The target was a lysozyme from Sphingomonadaceae.

Target sequence: MNRKPIFDAAHNTAVAPNPAVTPRSEPAPTPPACAPPASGWTLGDAGSNLVKKWEGCAKRRADGRFDAYPDPGSADGKPWTIGWGSTGADVRKGLIWTQEQCDERFDREIARYVNEVARFIGAAPTTQNQFDALVSFHYNTGAVATSGLGKLHKQGRFTGARAEFAKWIYNDRKPMNGLRSRRADEAELYATP

Starting minibinder: PSFARRRRMFIDNIIQKGEDLIDLVEEFVEALESGDISEEEEEQYIEEIEDQYDTFVMAIVGLRRLERDYEEEQEEERRRQ

Backbone model:
Amino acid sequence: MNRKPIFDAAHNTAVAPNPAVTPRSEPAPTPPACAPPASGWTLGDAGSNLVKKWEGCAKRRADGRFDAYPDPGSADGKPWTIGWGSTGADVRKGLIWTQEQCDERFDREIARYVNEVARFIGAAPTTQNQFDALVSFHYNTGAVATSGLGKLHKQGRFTGARAEFAKWIYNDRKPMNGLRSRRADEAELYATP
Amino acid sequence: PSFARRRRMFIDNIIQKGEDLIDLVEEFVEALESGDISEEEEEQYIEEIEDQYDTFVMAIVGLRRLERDYEEEQEEERRRQ
């Protein structure tokens, strides 16, 4: 009996397309910041709200602006973080952003992950809610292209892909209730037509 | 989300997939030793083991990709300074 089992300035680049996308797109113009999505996919409100729910906009000042803070999960406190979980060389101790600066940076940063998920899924049948869930997963983990979740999704095995979210709940070999809840929200969105 | 946090998640996933694979292999061996397993059941175990092995390897390749992407981002940031 058998058992059963996410500025341009600058800068560089002609960007090669993801192998999962149809071949031979022209290089994007040189951007300093985020480029528009190459695929026509955009993040829906459900996905944007889900990412913001779980990233939070931390270290809010009394005047409504936000302080950068060190990464509490890192031994050396790096990288410094601000707003909706933004990092980078420009995010350092003492940086203060307005809500609008946090939101604008979020929109640029999420665009990278939207593009990466779009390239990964390619022509695979995907609903907007599934796409949004995969973007949320990929924003948090970076693992859409290299996870069992992503593999099953591309194969059209959506029930199995939904079940895979719950496997991404660990930090340093310990299951984390916050991650469990985040994955559950992502899985529910994924499964919502 | 920081590189360090994502790296820990990837490592946790690799270890978990390795443990799952070992557990499945142990289950298969126990079924073989019992003498109650059909050829169909044996084939299904082998297919599942192959699938879990592929997922385990993919997890390892994923970690190396994550690390390479991070190093490239650090090099790009240094060029901008």

All structures and binding effects described here were computed, not measured.

The first mutant changed binder R to Q at position 65 and R to Y at position 80. Judged against the starting design, the predicted effect on binding was a large reduction. R65 had only grazed target A145 and T146, and R80 had no steady partner, so the contacts did not explain the loss.

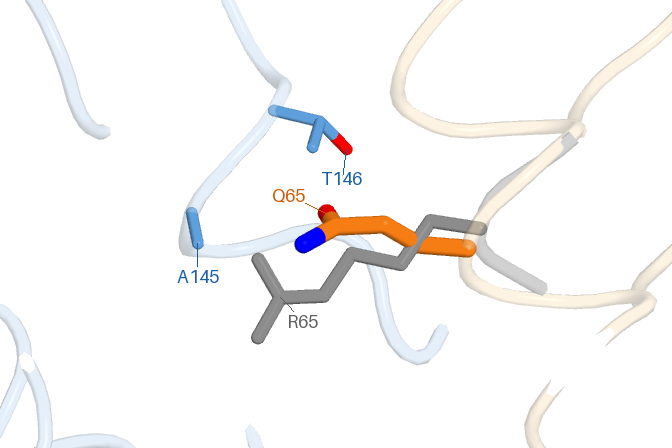
R to Q at position 65, overlaid on the earlier pose, with the old side chain gray, the new one orange and target A145 and T146 blue. Throughout, dashed lines are the polar contacts of just the one model drawn; the text follows the consensus of the predictions, so the two can differ.

Between the starting design and a mutant with M to E at position 58 and R to F at position 65, the better predicted binder was by far the starting design. M58 had rested against target T146, S147 and K151, whereas the mutant could not be placed reliably. Burying a charge there may have been costly, though either mutation could have been responsible.

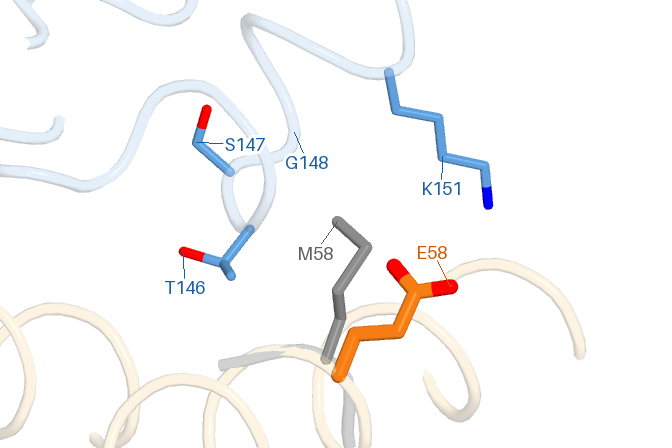
M to E at position 58, near target T146, S147 and K151.

For Q to M at position 16 with T to W at position 55, predicted binding was sharply down. Q16 had brushed target Y170 and R173, and T55 target G148 and K151. No convincing complex emerged, perhaps because the bulky tryptophan lacked room.

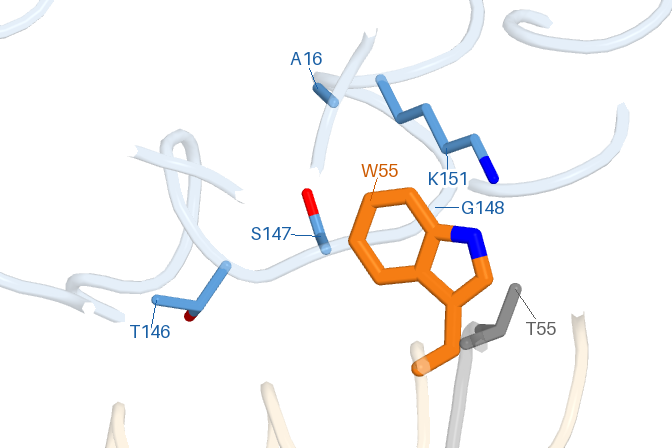
T to W at position 55, near target S147, G148 and K151.

Engineered into the starting design, A to P at position 4 greatly loosened modelled binding. A4 had made no lasting target contact, yet the mutant had no dependable pose. Proline lacks a backbone amide hydrogen and may have distorted the start of the binder's first helix.

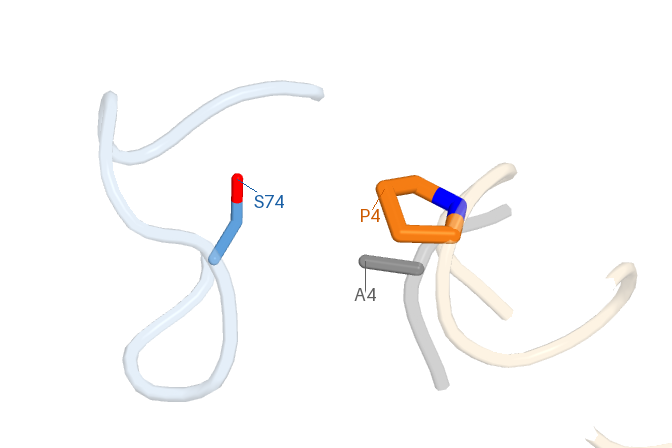
A to P at position 4, with target S74.

The computed outcome of A to K at position 4 with M to N at position 58 was a large loss of binding. The bound arrangement became uncertain. Short, polar asparagine plausibly could not reproduce methionine's packing against target T146, S147 and K151, but the lysine may also have contributed.

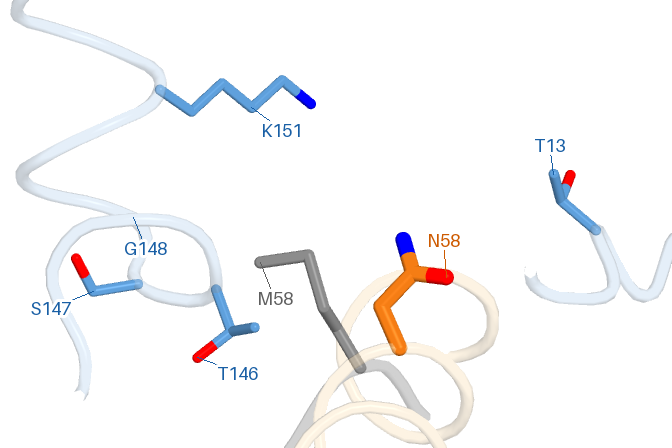
M to N at position 58, beside target T146, S147 and K151.

With E to Q at position 27, predicted binding improved greatly, and this mutant became the current lead. Neither side chain touched the target steadily, but the pose shifted, bringing binder R6 against target G142, binder R8 against target D172 and binder Q16 against target K167. Removing a negative charge from this acidic binder may have helped indirectly.

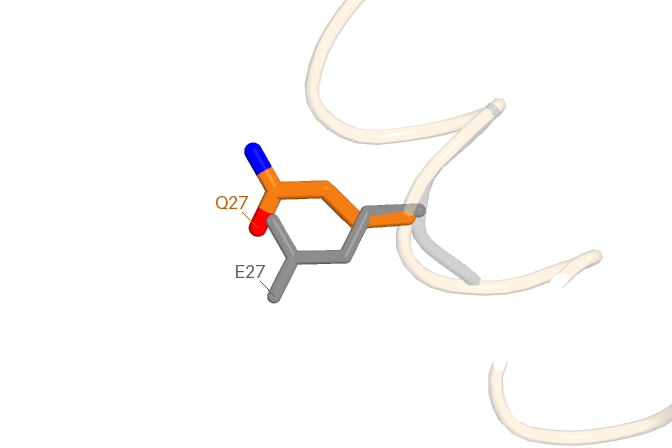
E to Q at position 27, with the earlier binder overlaid on the mutant's pose and no target residue close enough to draw.

The predicted effect of S to L at position 2, judged against the current lead, was a steep reduction in binding. Serine had sat against target P79, and with leucine no clear pose was found. A branched, nonpolar side chain perhaps suited this spot poorly.

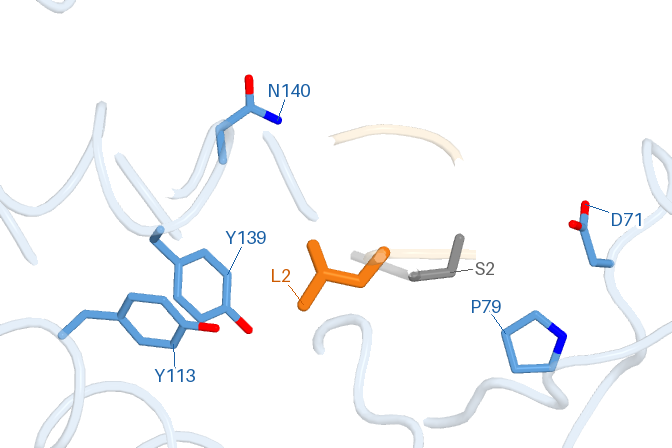
S to L at position 2, near target D71, P79 and Y113.

Of the current lead and a mutant with F to I at position 10 and M to L at position 58, the lead was expected to bind better. F10 had covered target G142 and A143, while I10 met A143 and W168. Of methionine's three target partners, L58 kept only T146. Binder R6 also left target G142. Keeping both positions hydrophobic was apparently not enough, suggesting that shape mattered.

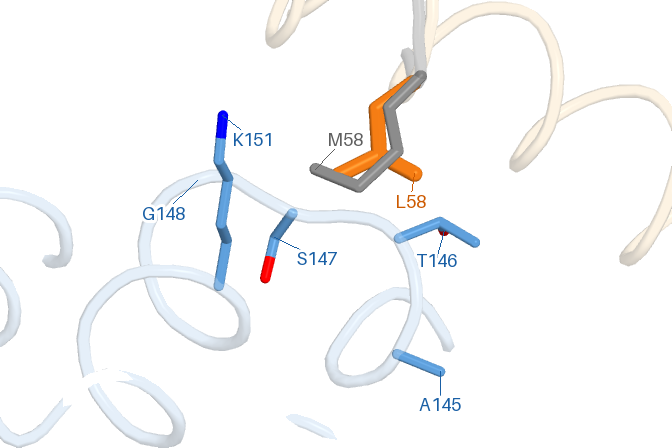
M to L at position 58, with target T146, S147 and K151.

For R to Q at position 6, computed binding was far down. Glutamine kept the hydrogen bonds to target Y113 and the Y139 backbone, and still touched T141, but lost arginine's packing against Y113 and G142 as the pose moved. Arginine's length or charge therefore seemed to supply something that those hydrogen bonds alone could not.

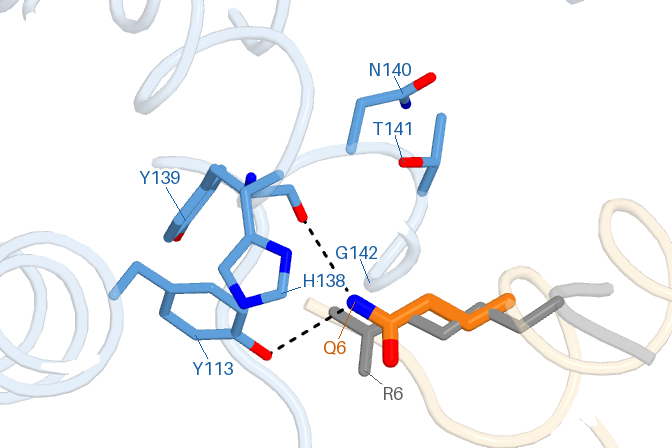
R to Q at position 6, among target Y113, Y139, T141 and G142.

Introduced together, F to S at position 10 and E to M at position 26 severely weakened predicted binding. No reliable complex remained. E26 had lacked a steady partner, so losing the aromatic ring over target G142 and A143 was the likelier cause, though it was not isolated.

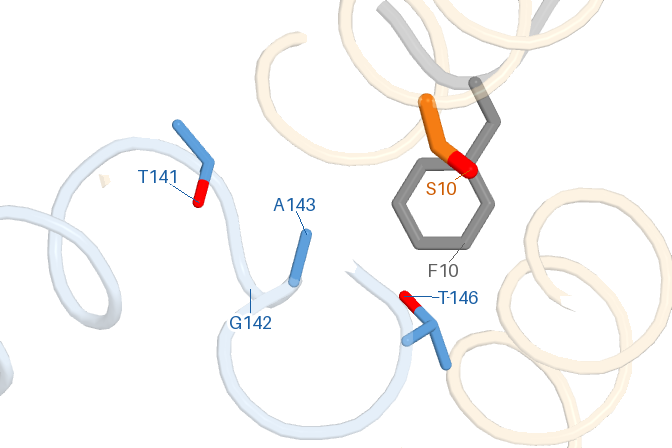
F to S at position 10, near target G142 and A143.

The modelled outcome of R to I at position 6 with E to S at position 26 was a major loss of binding. The mutant had no well-defined placement. Isoleucine's side chain cannot make arginine's hydrogen bonds to target Y113 and Y139, which probably mattered more than the change at position 26.

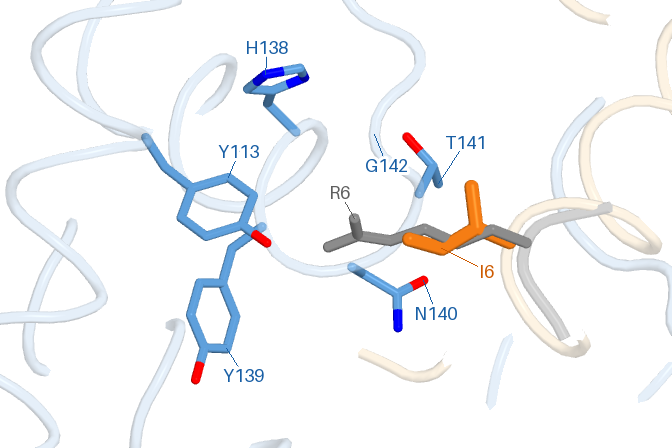
R to I at position 6, overlaid on the earlier pose, with target Y113, Y139 and T141.

With S to R at position 2 and E to R at position 41, predicted binding improved, and both mutations joined Q27 in the current lead. Where S2 had touched target P79, R2 hydrogen-bonded to target Y113. R41, like E41, had no stable contact. In the shifted pose, binder P1 took over the contact with target P79, and binder R5 bonded to the target's N140 backbone. Either the new bonds or the binder's reduced negative charge could have helped.

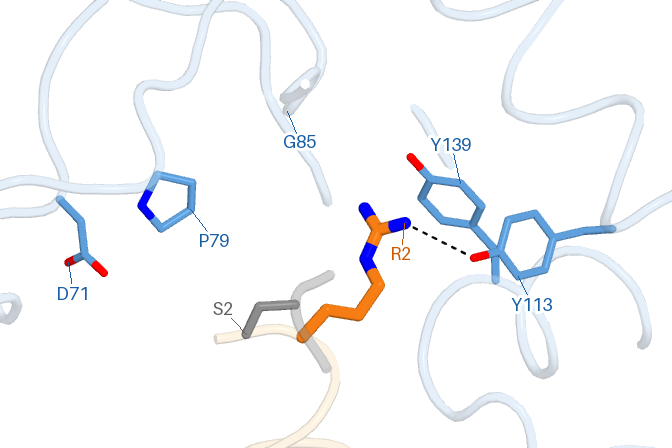
S to R at position 2, with target P79, G85 and Y113.

Against this new lead, the predicted effect of D to N at position 51 was a reduction in binding. The backbone hydrogen bond to target K151 survived, but the salt bridge disappeared, and new packing against target F7 in a shifted pose did not compensate. Because asparagine nearly matches aspartate in size, this comparison pointed to the value of the charge.

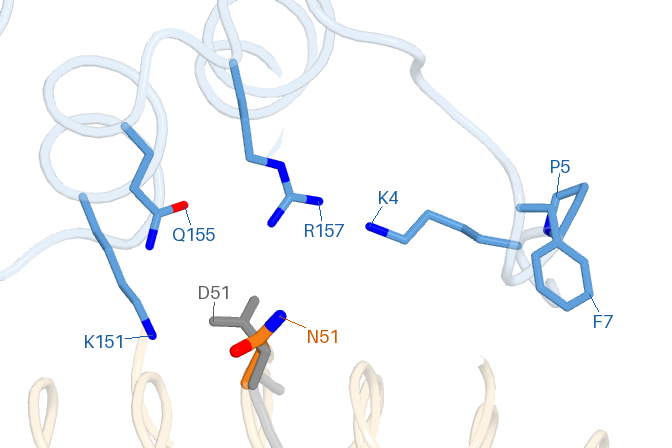
D to N at position 51, near target F7, K151 and R157.

Between the current lead and a mutant with D to K at position 51 and E to Y at position 73, predictions strongly favored the lead. The mutant gave no trustworthy pose. E73 had only skimmed target R112, whereas lysine at position 51 presumably turned attraction to target K151 into repulsion.

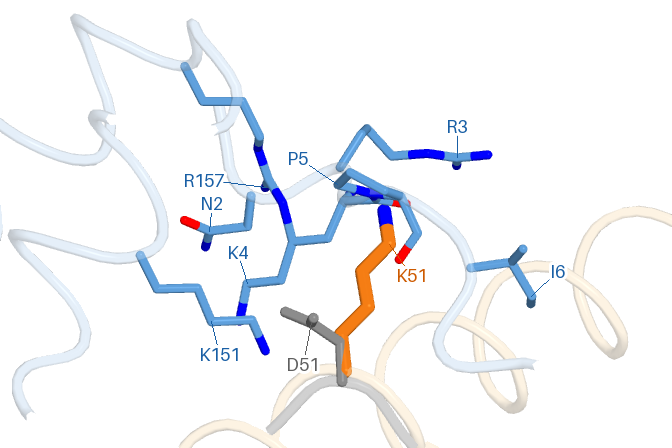
D to K at position 51, overlaid on the earlier pose, with target K151 and R157.

For F to M at position 10, expected binding was steeply down. Methionine still lay against target G142 and A143, but the pose changed: binder R2 switched partners, binder R5 lost its bond to target N140, and binder R6 left target G142. The flat, rigid ring may have seated the helix in a way that flexible methionine could not.

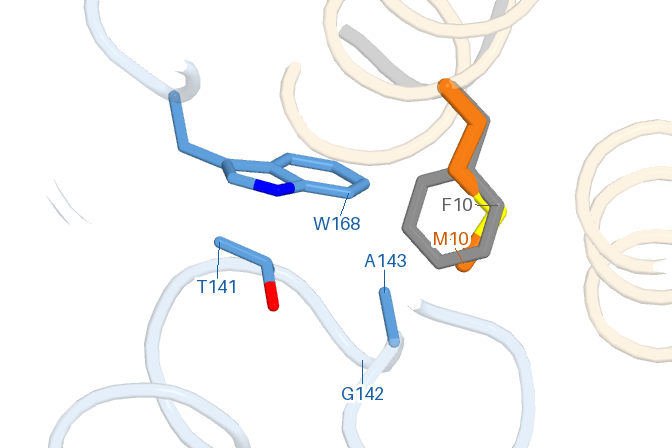
F to M at position 10, with the earlier binder overlaid on the mutant's pose beside target G142 and A143.

Built into the current lead, Q to L at position 16 and D to E at position 20 tightened predicted binding, and both were kept. Q16 had lightly touched target K167 and Y170. L16 packed against that lysine, and E20 preserved aspartate's salt bridge to it. The pair plausibly suited both lysine's hydrocarbon stem and its charged tip, though neither mutation was tried alone. The gain came even as the pose shifted and binder D12 lost its salt bridge to target R173.

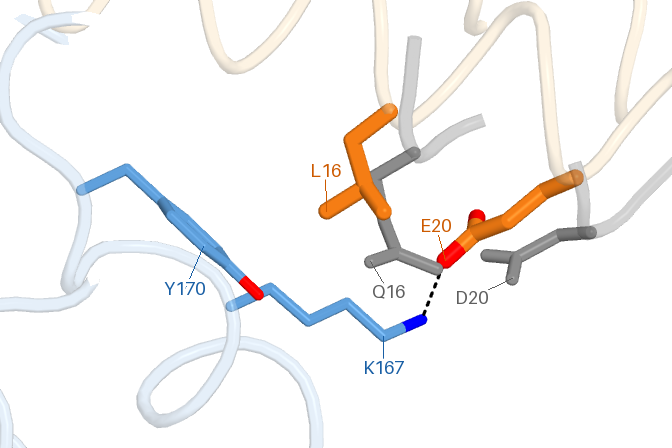
Q to L at position 16 and D to E at position 20, with target K167 and Y170.

That mutant was the best design overall. It carried R2, L16, E20, Q27 and R41, had a confidently modelled interface, and was predicted to bind far better than the starting design.

Final sequence: PRFARRRRMFIDNIILKGEELIDLVEQFVEALESGDISEEREEQYIEEIEDQYDTFVMAIVGLRRLERDYEEEQEEERRRQ

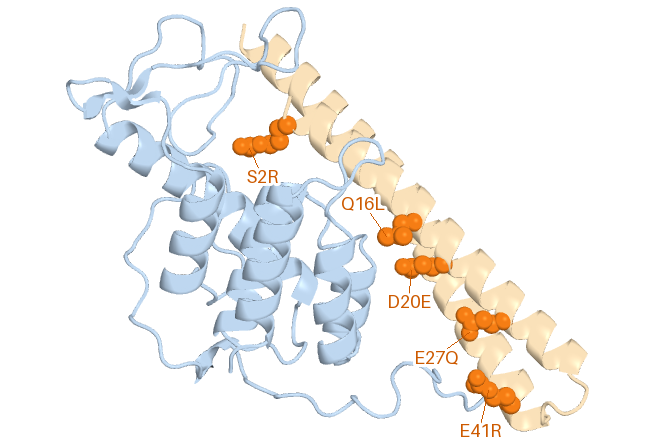
The final complex, with the target pale blue, the binder pale orange and the mutated side chains as orange spheres.

Against this target, the predictions favored an interface carried mainly by the binder's first helix. They preferred arginine at position 6, both packing and hydrogen-bonding at target Y113, and phenylalanine at position 10, over target G142 and A143. They also favored arginine at position 2, which ended up bonded to the target's G85 backbone, and a hydrophobic residue at 16 with an acid at 20 around target K167, although these came from paired mutations. On the second helix, they favored a negative charge at 51 for target K151 and, less certainly, methionine at 58 against target T146, S147 and K151.

Away from the contacts, neutral glutamine was preferred to glutamate at binder position 27. The predictions argued against proline at 4, leucine at 2, removing or reversing the charge at 51, and substitutes at 6 and 10 that kept only part of the original side chain's shape or chemistry.